# Single-residue replacements in a minibinder against a Pleurotus SnoaL-like protein

The target was a SnoaL-like domain-containing protein from Pleurotus.

Target sequence: MSKSIVDSFKVGMDSTNAEAIISCLAPDVLVVEHGPKAPELPFLGIEFHGYSGMEKYLEALSQSLKIHKFEYTELSASNAGDADVVYVKGAGEFEYKETGKKWEETFVSRFEIVRGKIVRYETWADPLSAYLAAQK

Starting minibinder sequence: SEAERYKKEARETVEANGASSTEESLDEHAALPVGAKSPEEAQLLLRLFTAAAVKQEVLRRVEEHGFDPDLSKLQ

Here is the predicted structure of the unmutated complex.
């Protein structure tokens, strides 16, 4: 099987390589992690647009969280017209930087891919665990 | 862990209260989570719990259908 753009995105995320991550994205990409807005979680509930939006999302993540590891497992891949849609189940170990508190969680991400570039990257995760870790 | 205990207790409260409930039902019928510092934080905690429940539902729909299910009403 050929390597997917999702695999390339994951490699970029694993290496904390913003240039590699950006190279997977369409210039008008939408990035969102779903949930209520909370000051402790500045990446949450905000739509980030374009390459600069993805950079802001990554900065918000890195300001609040340390990601020790995570893995993807593909749940589904489908095609609808011009778009491929891939869902992955993620699992990882995370730490809130300010408190040093850690948690494990699973998450689900949806990649919408057009002409080999990610146009939409959405995540549903466990923001309750992250919020509780943020508490001193 | 404390987070897991909290989530378990909140889930059990929702289930005891007839868990087809909407956001408004949770606000009216659920006990405030242990340790909430204010009504504002209690509301945020309920929304965060709801977000975790939405993740579970997204996972369920994707695994059941094996393709891109309609998620438009989950937020």
């Amino acid at each position: 099987m050929s390597k997917s753009i999702v695999d390339s995105f994951k490699v970029g995320m694993d290496s904390t390589n913003a240039e590699a991550i950006i190279s997977c994205l369409a210039p008008d990409v939408l990035v969102v992690e779903h949930g209520p807005k909370a000051p402790e979680l500045p990446f949450l509930g905000i739509e980030f647009h374009g390459y600069s939006g993805m950079e802001k999302y990554l900065e918000a993540l890195s300001q609040s969280l340390k990601i020790h590891k995570f893995e993807y497992t593909e749940l589904s891949a489908s095609n609808a017209g011009d778009a491929d849609v891939v869902y992955v189940k993620g699992a990882g170990e995370f730490e809130y930087k300010e408190t040093g508190k850690k948690w494990e969680e699973t998450f689900v991400s949806r990649f919408e891919i057009v002409r080999g570039k990610i146009v939409r990257y959405e995540t549903w995760a466990d923001p309750l665990s992250a919020y509780l870790a943020a508490q001193k | 862990s404390e987070a897991e205990r909290y989530k378990k207790e909140a889930r059990e409260t929702v289930e005891a209260n007839g868990a087809s409930s909407t956001e408004e039902s949770l606000d009216e019928h659920a006990a405030l989570p242990v340790g909430a510092k204010s009504p504002e934080e209690a509301q945020l905690l309920l929304r965060l719990f709801t977000a975790a429940a939405v993740k579970q539902e997204v996972l369920r729909r994707v695994e059941e259908h094996g393709f891109d299910p309609d998620l438009s009403k989950l937020q």

All structures and outcomes described here came from computational prediction rather than measurement, and real binding may differ.

## Round 1: H65Y

H65Y was expected to leave binding as it was. Neither histidine nor tyrosine at this position in the binder's third helix made steady contact with the target, so the larger ring apparently had nothing to engage. The starting design remained the current lead.

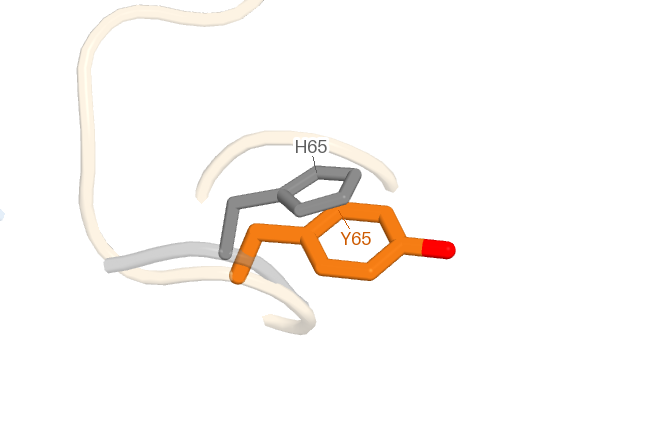
H65Y, with the old side chain gray and the new one orange; target residues, blue in the close-ups, are too distant to appear here. These views use one predicted model apiece and draw its polar contacts as dashes; the text goes by what most predictions agree on, which may be fewer bonds.

## Round 2: L48D

The short version for L48D: much worse predicted binding. Binder L48, in the third helix, had nestled among target P36, P127, L128 and Y131, whereas the aspartate variant could not be placed with confidence. Burying a carboxylate among these largely nonpolar side chains would strip it of water with little compensation, a plausible reason for the loss. Leucine was retained.

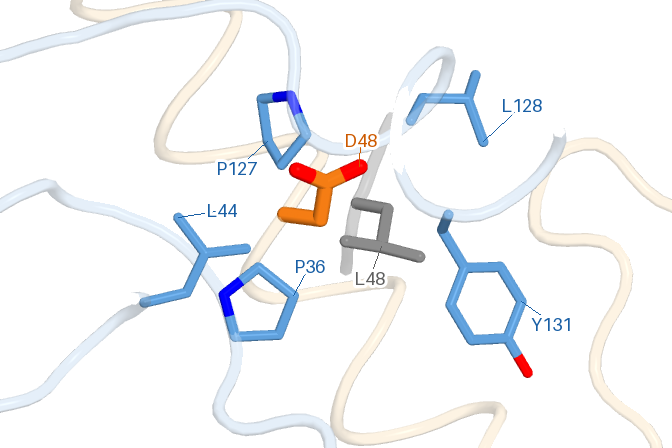
L48D beside target P36, L44, P127, L128 and Y131.

## Round 3: L59N

Model output for L59N: severely impaired binding to the target. Further along the same helix, binder L59 had rested against L75, K89 and V108 on the target's strands. With asparagine, no reliable arrangement of the complex emerged. A polar amide probably substituted poorly for leucine against two aliphatic residues and the hydrocarbon stem of a lysine, and the replacement was discarded.

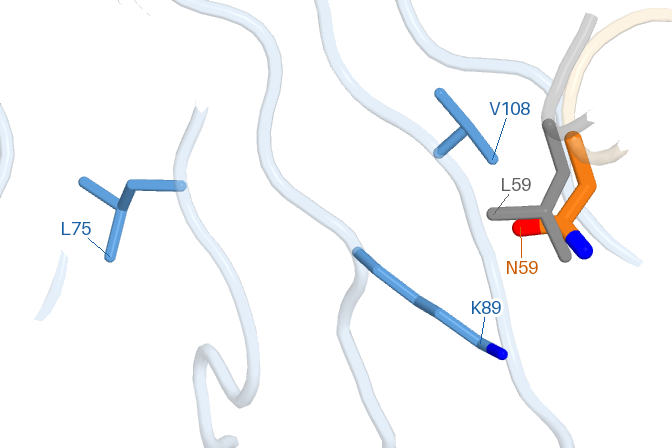
L59N with target L75, K89 and V108.

## Round 4: F49V

F49V was predicted to have little effect on binding. Phenylalanine and valine at this third-helix position both merely grazed target L128. Elsewhere, binder K7 lost its salt bridge to target D126 and its hydrogen bond to target S129, suggesting that neither contributed much. The current lead kept F49.

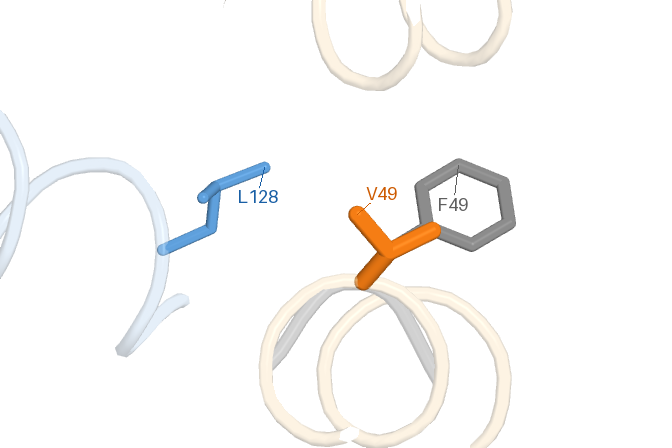
F49V next to target L128.

## Round 5: L44V

For L44V, the predicted result was worse binding. Binder L44, early in the third helix, had spanned target loop residues P36 and A38 and the helical Y131. Valine reached only Y131, and the hydrogen bond from binder K7 to target S129 also disappeared. Since that bond had been lost harmlessly in round 4, the shorter reach was the more probable cause. Leucine stayed.

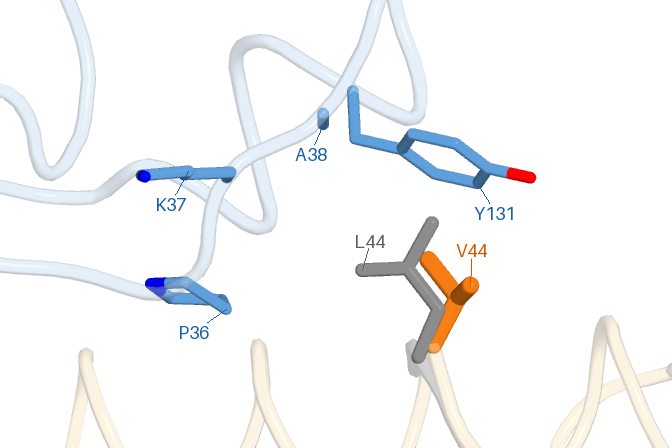
L44V with target P36, K37, A38 and Y131.

## Round 6: R47L

The model indicated unaltered binding for R47L. In the third helix, binder R47 had lain against target P36, and leucine did the same. The contact seemed to need only some hydrocarbon beside the proline ring, which either residue could supply. The replacement was not adopted.

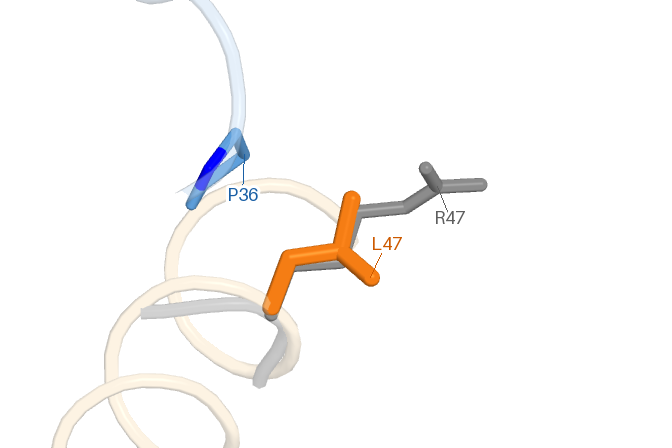
R47L beside target P36.

## Round 7: F67G

F67G was expected to improve binding. In the loop after the binder's third helix, F67 had only brushed target S76, S78 and Y87. Glycine instead formed a hydrogen bond to target S76 through its backbone. Removing a poorly engaged ring and freeing the main chain may have let the loop settle against the target strand. This variant became the current lead.

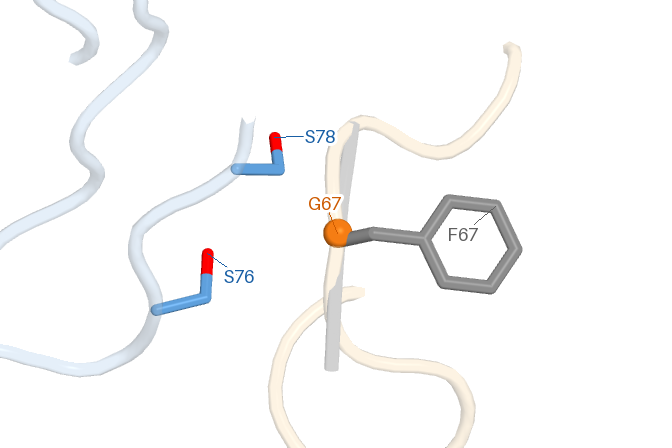
F67G with target S76 and S78.

## Round 8: V58M

The short version for V58M: binding was predicted to weaken. From the third helix, binder V58 had contacted target V108 and W124. Methionine kept W124 but exchanged V108 for Y87, while binder L59 lost target L75 and binder L71 lost target Y87. The longer side chain appeared to disturb its neighbours in a space that valine already fitted. The current lead kept V58.

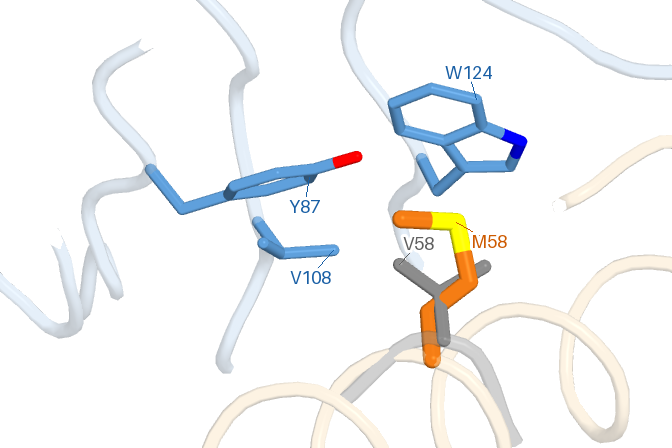
V58M among target Y87, V108 and W124.

## Round 9: K55A

Model output for K55A: essentially unaltered binding. Binder K55, in the third helix, had formed hydrogen bonds to target T106, including its backbone, and leaned on T106, F107, W124 and A125. Alanine preserved only the W124 and A125 contacts, and binder L59 slipped away from target V108.

The contacts alone did not explain this tolerance. Possibly the lysine's hydrogen bonds only just repaid the cost of dehydrating and immobilizing it, or alanine's preference for helices offset their loss. The replacement was not carried forward.

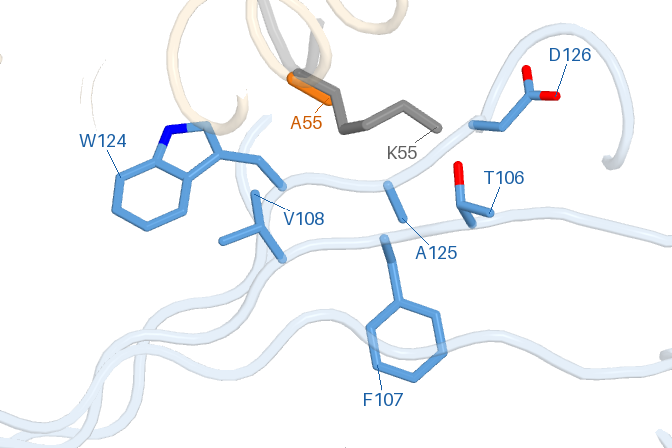
K55A with target T106, F107, V108, W124, A125 and D126.

## Round 10: R47Q

R47Q was expected to leave binding much as it was. Glutamine lay against target P36, just as the binder's arginine had. Charged, nonpolar and neutral polar residues had now performed alike here, consistent with a peripheral contact insensitive to the tip of the side chain. Arginine remained.

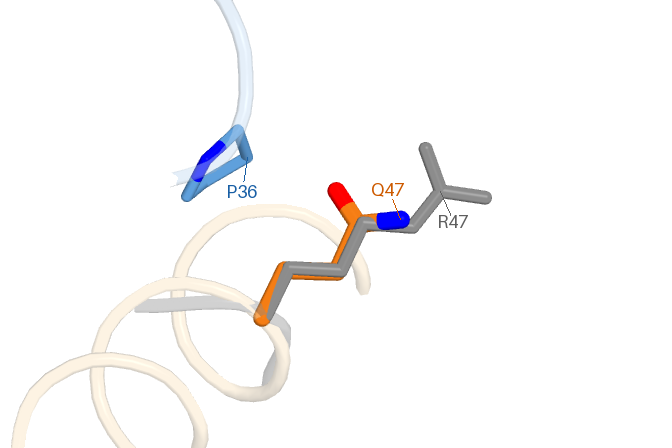
R47Q beside target P36.

## Round 11: E63K

For E63K, the computed result was essentially no change in binding. Binder E63, late in the third helix, had only skimmed target L75 and K89. Lysine made fuller contact with L75 but brought its positive charge near that of K89. The added packing and the repulsion may have cancelled, or both may have been minor. The current lead stood.

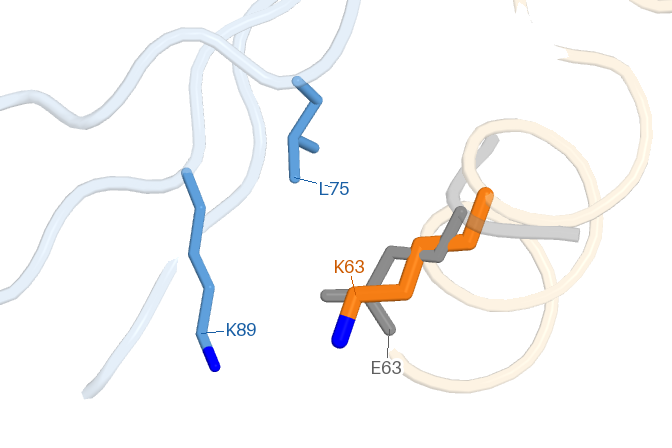
E63K with target L75 and K89.

## Round 12: L71M

The model returned about the same binding for L71M. In the binder's final loop, L71 had touched both target Y87 and W124, whereas methionine touched only Y87. A flexible hydrophobic residue against the tyrosine ring was apparently sufficient. Leucine was nonetheless retained.

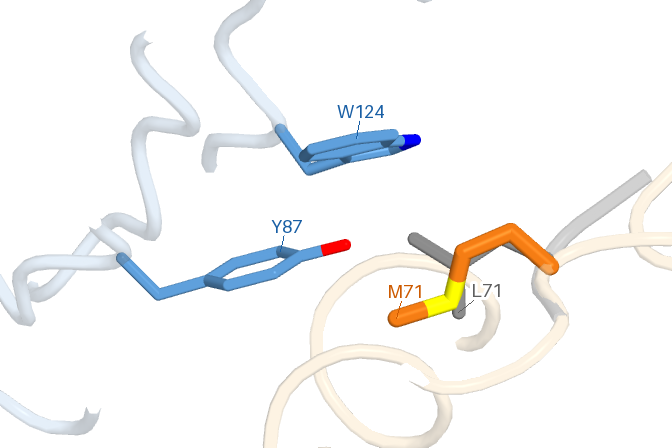
L71M with target Y87 and W124.

## Round 13: F49I

F49I was predicted to make little difference to binding. In the current lead, binder F49 rested against target L128; isoleucine made only glancing contact, and the salt bridge from binder K7 to target D126 was again lost. As with valine, the result suggested that the aromatic ring was dispensable. The replacement was set aside.

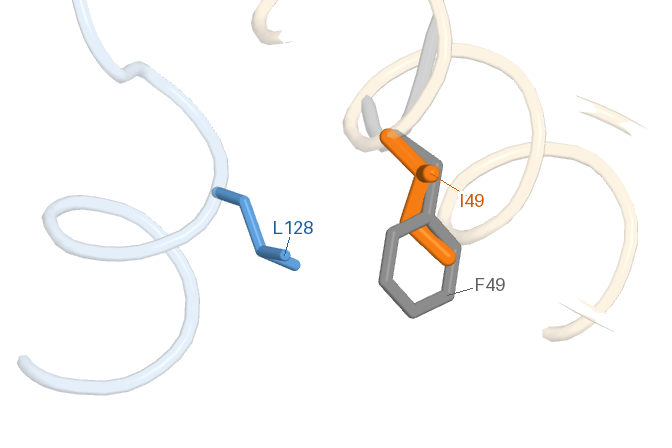
F49I next to target L128.

## Round 14: D68N

The short version for D68N: poorer predicted binding. Binder D68, in the final loop, had contacted target V85 and Y87, with a hydrogen bond to Y87 and a salt bridge to target R110. Asparagine kept only the V85 contact. Because the two residues are nearly the same size, the loss pointed to the carboxylate, which can both pair with arginine and accept a bond from a tyrosine hydroxyl. Aspartate was kept.

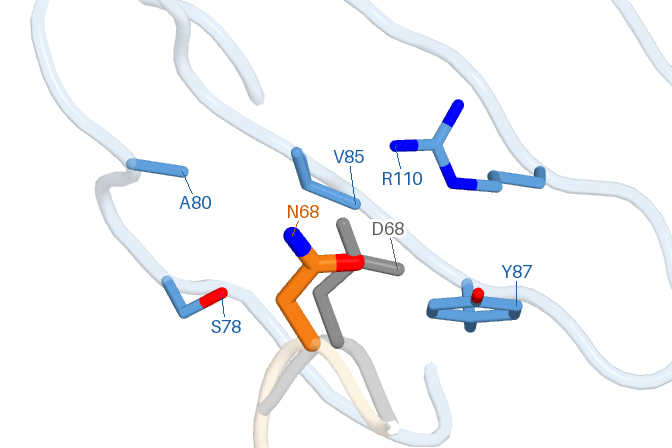
D68N with target S78, A80, V85, Y87 and R110.

## Round 15: S21A

Model output for S21A: improved binding to the target. Neither serine nor alanine at this binder loop position held any steady target contact. Elsewhere, however, L32 in the binder's second helix gained contacts with target L128 and L132, while binder K7 lost its salt bridge to target D126. The benefit was presumably indirect, perhaps a shift in the binder that brought these leucines together, although the contacts did not show how it arose. This variant became the current lead.

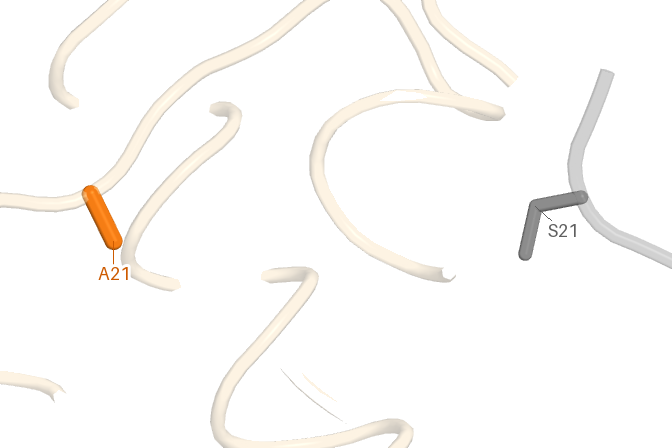
S21A, with the old binder laid onto the new pose and no target residue near enough to be drawn.

## Round 16: V54A

V54A was expected to weaken binding. Valine and alanine at this position in the binder's third helix both made only marginal contact with target W124, so direct contacts did not account for the result. Binder L59 did lose target L75, hinting that V54 helped to position the helix. The replacement was rejected.

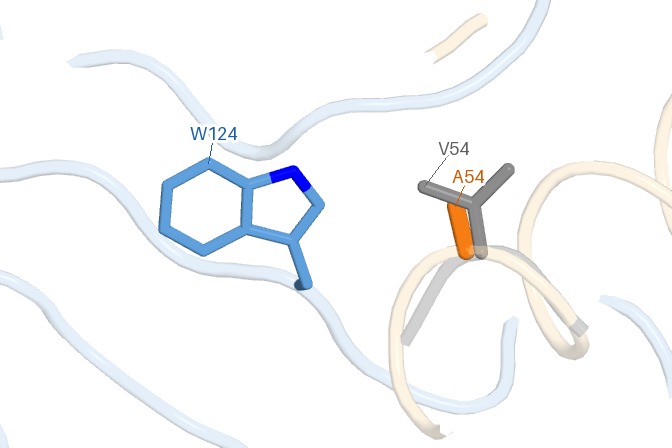
V54A near target W124.

## The final design

The best design came from round 15 and carried F67G and S21A. It was predicted to bind far better than the starting design, and its interface was modelled with confidence.

Final sequence: SEAERYKKEARETVEANGASATEESLDEHAALPVGAKSPEEAQLLLRLFTAAAVKQEVLRRVEEHGGDPDLSKLQ

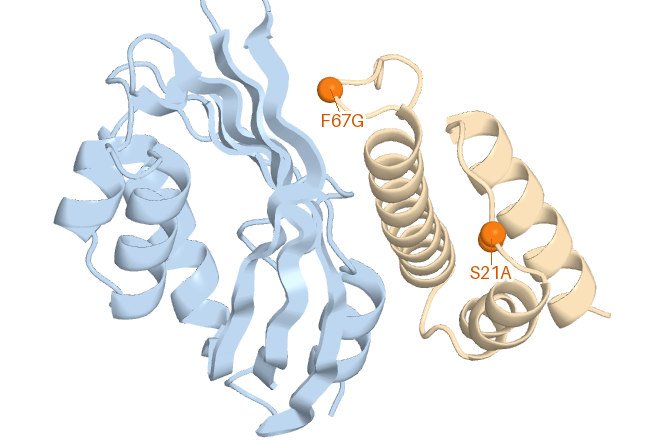
The final complex, with the target pale blue, the binder pale orange and the replaced positions, F67G and S21A, as orange spheres.

## What the target wants from a binder

The predictions favored a helix presenting well-fitted nonpolar residues to two target patches. At the first, around target P36, A38, P127, L128 and Y131, they favored leucine at binder positions 44 and 48, with binder L32 extending the contact to target L128 and L132. At the second, formed by target L75, Y87, K89, V108 and W124, they favored a compact valine at binder position 58 and leucine at 59. Binder E41, V62 and P69 also met the target but were never varied.

In the binder's final loop, the model preferred glycine at 67, bonded through its backbone to target S76, and aspartate at 68, paired with target R110 and Y87. It also preferred A21 and V54, which made little or no direct contact. Binder positions 47, 49, 55, 63, 65 and 71 tolerated the replacements tried.

Above all, the predictions argued against charged or polar residues at binder positions 48 and 59. They also disfavored shortening L44 or V54, lengthening V58 and removing the charge from D68.